# Side-chain replacements in a minibinder for a Fusarium nitroreductase

The target, a nitroreductase domain-containing protein from Fusarium, presents a chemically mixed site. Aromatic and aliphatic side chains lie among charged residues and loops with exposed backbone, so a binder has to cover nonpolar surface without stranding polar groups. The binder here is a 64-residue miniprotein. All structures and binding effects are computed by a model, and none is measured.

Target sequence: MPQAFGCRDHIHDDSKPAMPSEQTFQRHEIQSARNAVAETILDRHSTRAFCTGQEVPMSVIEDCFSVAQHAPSSTNIQPWRVTVASGEPLKRLSAALVAAFENKEELKIDAIPESYNHYRSELGHHVYGPNGYNIARGDTEAMTKTLIDNFNFYNAPIVAVISIDRTLNKGDVLSVGIYLQTLLLLLTEKGLGTQVSAAPTGYPDIIRRELGIDENLDILCTVGIGFENKSQHINSLKMPRDDWKQSVRFVME

Starting binder sequence: MTFEELVKELAKELGDDDDDDDDDEYWDEEDMAEYVVKYFPVDDPDPETAKLAKQYALLFYTWF

A model of the two together, with the target as the first chain:
Amino acid sequence: MPQAFGCRDHIHDDSKPAMPSEQTFQRHEIQSARNAVAETILDRHSTRAFCTGQEVPMSVIEDCFSVAQHAPSSTNIQPWRVTVASGEPLKRLSAALVAAFENKEELKIDAIPESYNHYRSELGHHVYGPNGYNIARGDTEAMTKTLIDNFNFYNAPIVAVISIDRTLNKGDVLSVGIYLQTLLLLLTEKGLGTQVSAAPTGYPDIIRRELGIDENLDILCTVGIGFENKSQHINSLKMPRDDWKQSVRFVME
Amino acid sequence: MTFEELVKELAKELGDDDDDDDDDEYWDEEDMAEYVVKYFPVDDPDPETAKLAKQYALLFYTWF
């Protein structure tokens, strides 16, 4: 907090503050320095390998959920419904998902429009090329592992399933997205890695069955949570972003 | 459709940029498509198997 004029020059020392009530005038200035929120946003990335030998204290997770509850939502309906799995339930879920993949069960994942295909190609080159997994031609074992990791959550010890009541509309899905990013930043600030994924939601009935999630909820994504394994090169991958001016247009006249 | 036809179709959907100067030590979209089609091991995949292969190929792109 910058020291605005008028807050420090108090002469009274008779156990009473002499602060005038004008402090609100000092808050009209624009802060020019980057703050902790911006730093956390820039630090957050998708963790692709989690540590397996260190417990994440559940009290930290609960604190993050408590603070994330303050995310804004349309009409304040707070439409996010979160199911958290760890331990044996998570192991059973992962096993069932991997089995569905290995049994070639129908995977309910939608393609994106062709006009976005260049983003798909760029993603593939970053993730599977030298700066990512670095998968050599013919290395089918490495390719298989990357696909299976979608269903064992990259060994994350905690998985949150993010859902919404299926009767709600796109404005309420937006509110869940605001909540999701709020949660990711809180977890990142605590030193935890996160991994948001749509792939497990390709088997939604398995998730509902294993975790007791009502069919009235649409499953939107999963979030793996845990300590990041920094010895794995994939975790150093930095995804590029387009120039923000490509997606922001000002209408001022 | 033949195995080769499915591989080419899938590589195009994955965003094949047809870059002939690729380092031949690294996979490209055609390699990925070939891997996925071989996961469904048929020489002449029927339409249902081709559909499943396309759905499974999307797993490479379920990233945030």

The starting design is the first lead, and each variant is built on and compared with the current lead. Replacements always refer to the binder.

## E13D/G15E/D24T/L59Q

Predicted binding with E13D/G15E/D24T/L59Q worsens sharply, and the model finds no reliable pose. In the lead, L59 on helix 3 rests against target F101, L107, F151 and A199. A polar amide plausibly suits that greasy patch poorly, although the other replacements, near target R120, N117 and R137, may contribute. The starting design stays.

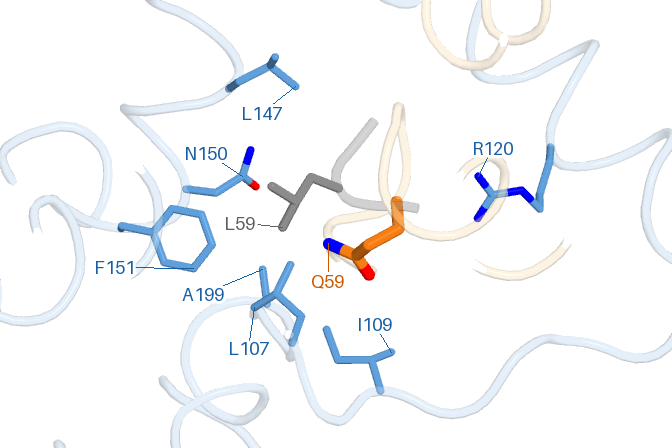
L59Q near target L107, F151 and A199, with the old side chain gray, the new one orange and target residues blue. Here and below, any dashes link polar atoms that lie close in one sampled model; the text follows the consensus of the predictions, so the two can differ.

## D16G/Y39F

Given D16G/Y39F, the model expects improved binding. Loop position 16 has no lasting target contact either way. On helix 2, F39 gives up the tyrosine's hydrogen bond to the backbone of target F101 but still lies against F101 and K104. The hydroxyl appears dispensable, though the contacts do not explain the gain. Both replacements carry forward.

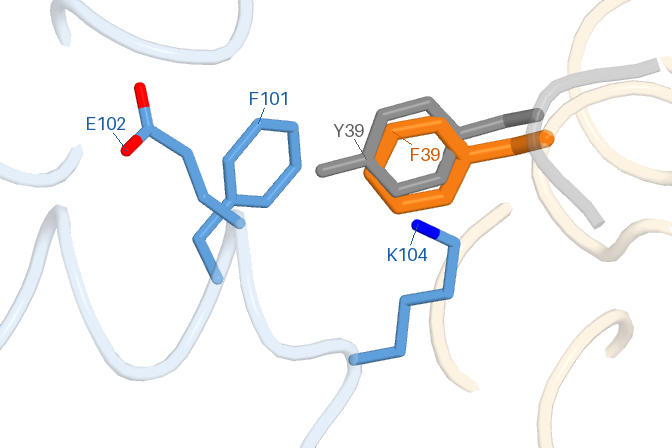
Y39F beside target F101, E102 and K104.

## W27E/Q55L/L59N

With W27E/Q55L/L59N, predicted binding suffers badly, and no trustworthy pose emerges. The lead's W27 spreads across target I135, R137, G138, T140 and M143, a surface glutamate could hardly cover. Leucine at 55 cannot make glutamine's side-chain hydrogen bond to the target L107 backbone, and position 59 again turns polar. Any of these could be responsible, and none is kept.

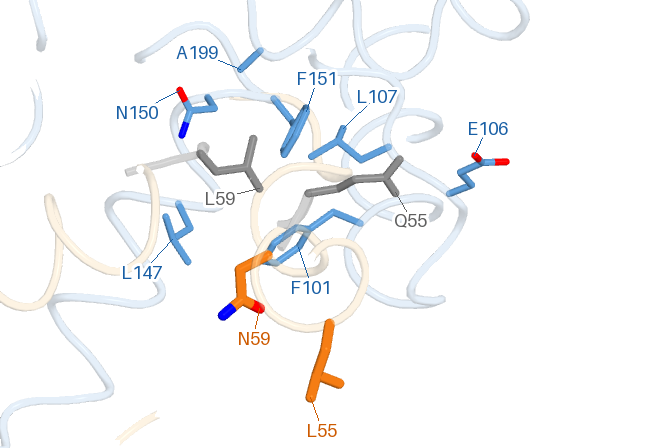
L59N and Q55L, overlaid on the earlier design's pose, near target F101, E106, L107 and F151.

## Y35L/Y56K/L58E

For this binder, Y35L/Y56K/L58E is predicted to hinder binding severely, leaving the pose unresolved. Both tyrosines combine packing with hydrogen bonding in the lead: Y35 bonds to target T144, and Y56 to Y203 and the E105 backbone. L58 covers target I109 and A111. Losing both rings while bringing charge to nonpolar surface is a likely cause. The lead stands.

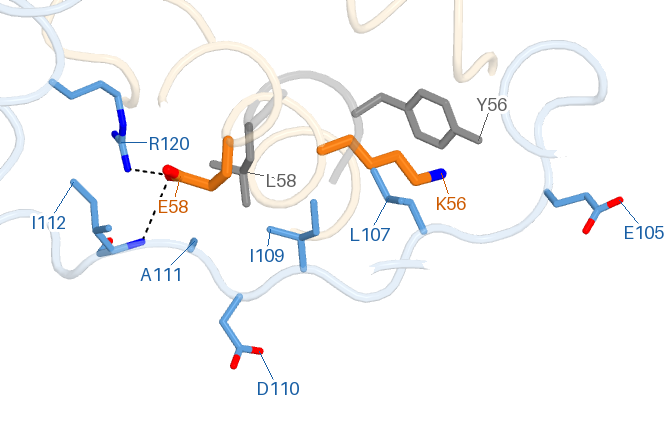
Y56K and L58E near target E105, L107, I109 and A111.

## E13L/D24A/D28T/W63F

Modelled binding to the target after E13L/D24A/D28T/W63F: improved. A24 trades a salt bridge with target R137 for a backbone hydrogen bond, and binder D21 and D22 gain backbone bonds to the same arginine. T28, like the aspartate, only grazes it. L13 loses backbone bonds to target N117 and R120, while F63 merely brushes R48, where tryptophan packed broadly. The acidic loop may settle better around R137, but no replacement is isolated. All are carried forward.

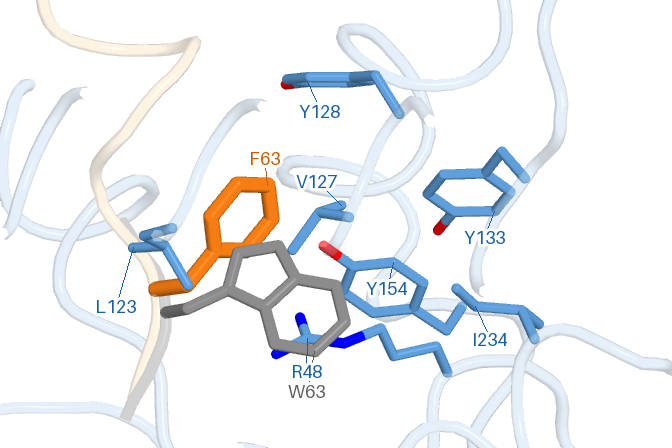
W63F among target R48, L123, V127 and Y128.

## A24L/D31Y/Q55S

What happens to predicted binding with A24L/D31Y/Q55S is that it falls steeply. Y31 still lies against target R137 but cannot keep the aspartate's salt bridge, and the backbone bonds from binder positions 21, 22 and 24 to R137 disappear. S55, probably too short, loses the bond to the target L107 backbone. These polar losses seem to outweigh new packing elsewhere, and the lead is retained.

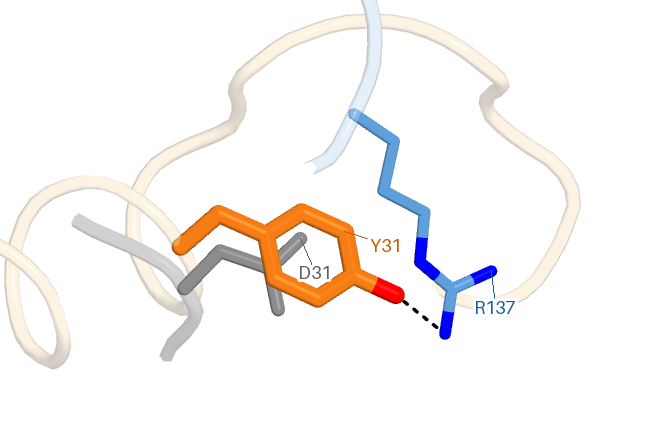
D31Y next to target R137.

## D21L/A24V

Computed binding with D21L/A24V worsens greatly, with no dependable pose. Both loop positions meet target R137 through their backbone in the lead. Those atoms remain, so the nonpolar side chains may instead disturb the loop's shape or weaken its attraction to the arginine. The variant is dropped.

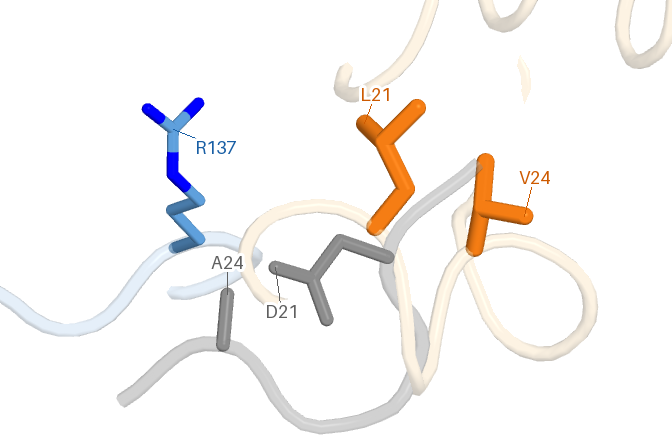
D21L and A24V with target R137.

## E30K/K38N/T62S

Given E30K/K38N/T62S, the model expects better binding. Positions 30 and 38 on helix 2 stay clear of the target. Near the C-terminus, S62 lightly touches target I109 and A199 as well as N150, and neighboring Y61 gains packing on target S121. A smaller residue may let the tail seat more closely, but the contacts explain little. This becomes the current lead.

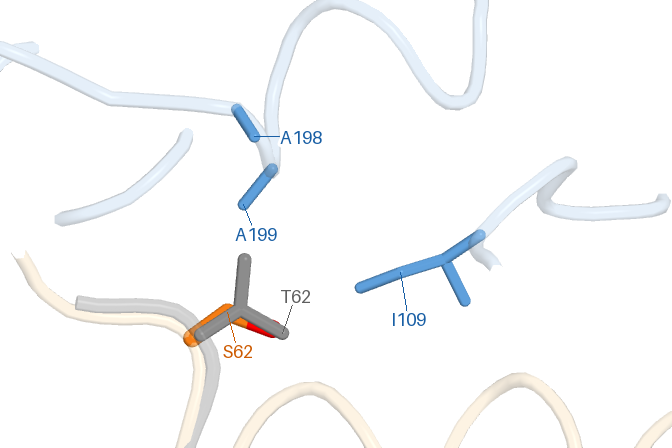
T62S near target I109, A198 and A199.

## L14F/A24V/T28W

With L14F/A24V/T28W, predicted binding suffers. W28 gains packing on target G124, H125 and Y128, and F14 forms a backbone bond with S121. However, binder positions 21 and 24 lose their bonds to target R137, and Y26 loses its bond to N134. The added aromatic contact apparently does not compensate for a loosened loop. The lead stays.

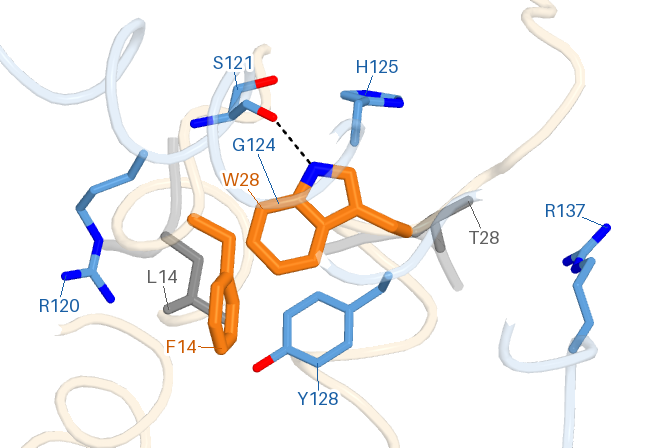
T28W and L14F near target S121, G124, H125 and Y128.

## Y35D/F40H/F64L

For this binder, Y35D/F40H/F64L is expected to hinder binding heavily, and the model cannot place it with confidence. The lead has Y35 on target T140, T144 and L147, F40 on K104, and F64 on V196 and S197. Each replacement is smaller or more polar, so lost packing is a reasonable guess. None is adopted.

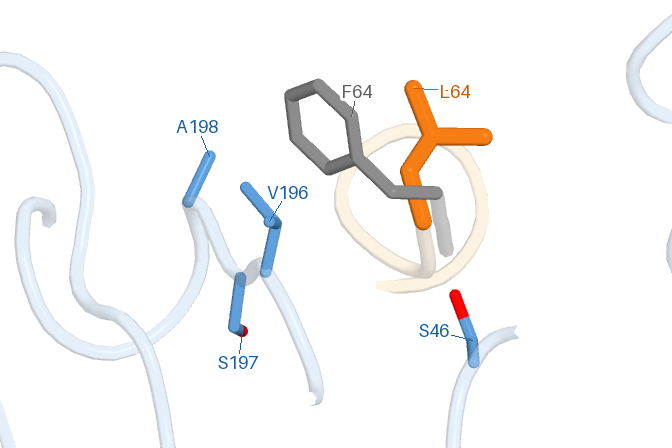
F64L beside target S46, V196 and S197.

## F3R/D20E/P41G

Predicted binding to the target after F3R/D20E/P41G: improved. Position 3 on helix 1 and loop position 20 make no steady contact before or after, and G41 loses proline's faint touch on target K104. Binder Y26 gains packing on target I135. Any benefit is probably indirect, perhaps through binder conformation. All three join the lead.

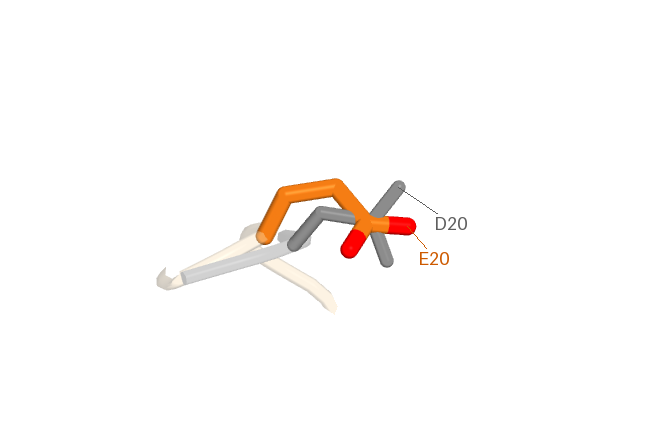
D20E, with no target residue close enough to be drawn.

## Y56L/F60W/F64Y

What happens to modelled binding with Y56L/F60W/F64Y is that it goes down. L56 keeps only its packing on target F101, giving up hydrogen bonds to A100, E105 and Y203. W60 packs much as phenylalanine did but loses the backbone bond to target Y128, while Y64 preserves the earlier contacts. The losses point toward position 56 without isolating it. The lead is unchanged.

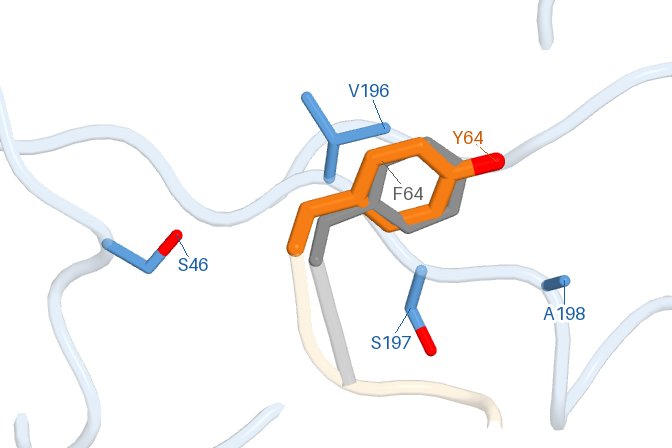
F64Y beside target S46, V196 and S197.

## F40W/Q55E/Y61R/F63K

Predicted binding with F40W/Q55E/Y61R/F63K worsens drastically. E55 loses the bond to the target L107 backbone and sits near acidic E106. K63 gains hydrogen bonds to target N150 and Y154, but abandons nonpolar packing and approaches positive R48. R61 loses contact with target S121 and Y128, while W40 still rests on K104. Repulsion between like charges probably contributes, and the variant is set aside.

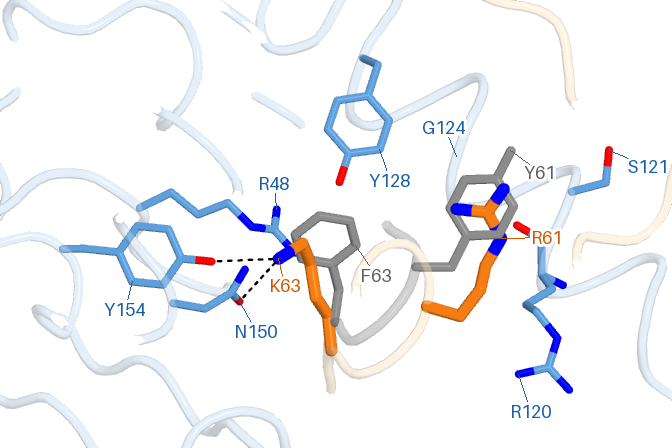
Y61R and F63K among target R48, R120, Y128, N150 and Y154.

## A24Y/F40Q/Y56D/L59W

Given A24Y/F40Q/Y56D/L59W, the model expects greatly diminished binding. D56 retains none of the tyrosine's hydrogen bonds and only skims target L107. W59 leaves target F101 and F151 for I109 and A199, suggesting that size matters here as well as hydrophobicity. Y24 loses the bond to target R137, and Q40 releases K104. The lead stands.

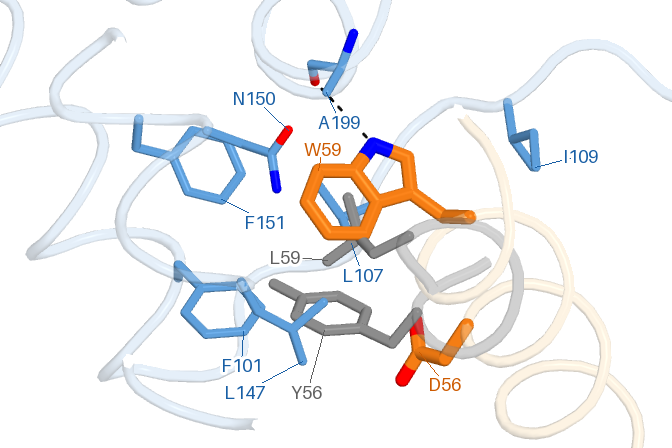
L59W and Y56D near target F101, L107, I109 and F151.

## T28H/K51E/F60Y

With T28H/K51E/F60Y, computed binding suffers. E51 forfeits lysine's salt bridge with target E106. Y60 stays on target Y128 but loses the backbone bond to it and the packing on M143 and L147, perhaps because the hydroxyl fits poorly there. H28 makes only glancing contact. These replacements are not kept.

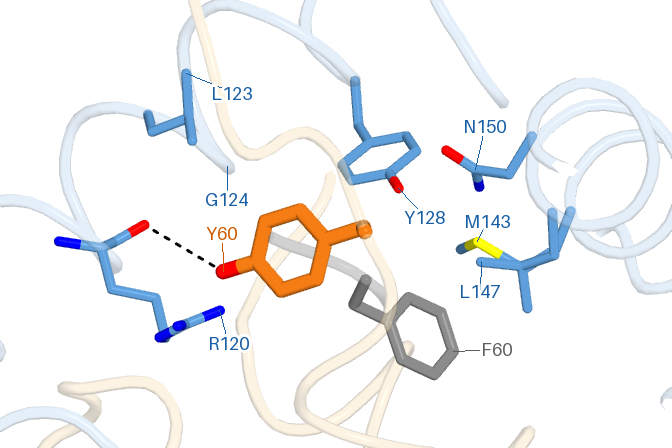
F60Y near target Y128, M143 and L147.

## What the target wants

The best design is the lead reached with F3R/D20E/P41G, which also carries D16G/Y39F, E13L/D24A/D28T/W63F and E30K/K38N/T62S. Its predicted binding is far better than the start's, and its modelled interface is confident.

Final binder sequence: MTREELVKELAKLLGGDDDEDDDAEYWTEKDMAEYVVNFFGVDDPDPETAKLAKQYALLFYSFF

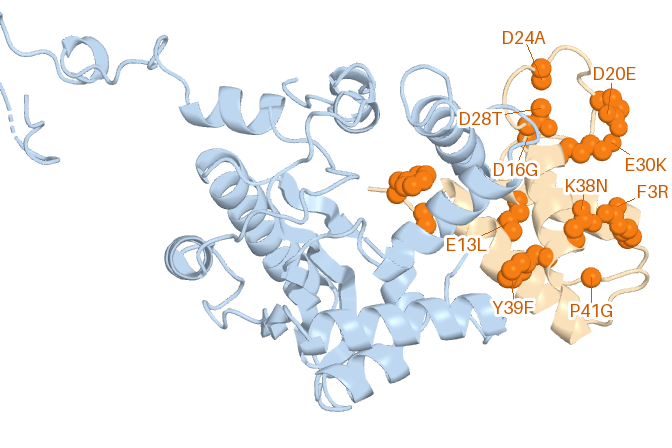
The final complex, with the target pale blue, the binder pale orange and side chains that differ from the start as orange spheres.

Every variant changes several residues, so preferences at single positions remain inferences. On binder helix 3, the predictions favor tyrosine at 56 for both packing and hydrogen bonding, leucine at 58 and 59, and phenylalanine at 60. K51 pairs with target E106, and Q55 reaches the L107 backbone. Binder Y35, F39, F40, Y61, F63 and F64 extend the aromatic cover.

Around target R137, the predictions favor a loop that offers backbone hydrogen bonds, with aspartate at binder position 21 and a small alanine at 24. Binder Y26 and W27 supply packing alongside, and D31 supplies the salt bridge.

They disfavor polar or oversized residues at 59, larger rings at 60, bulky hydrophobes at 24, and loss of the tyrosines at 35 and 56. Acids facing target E106 and bases facing target R48 are also best avoided.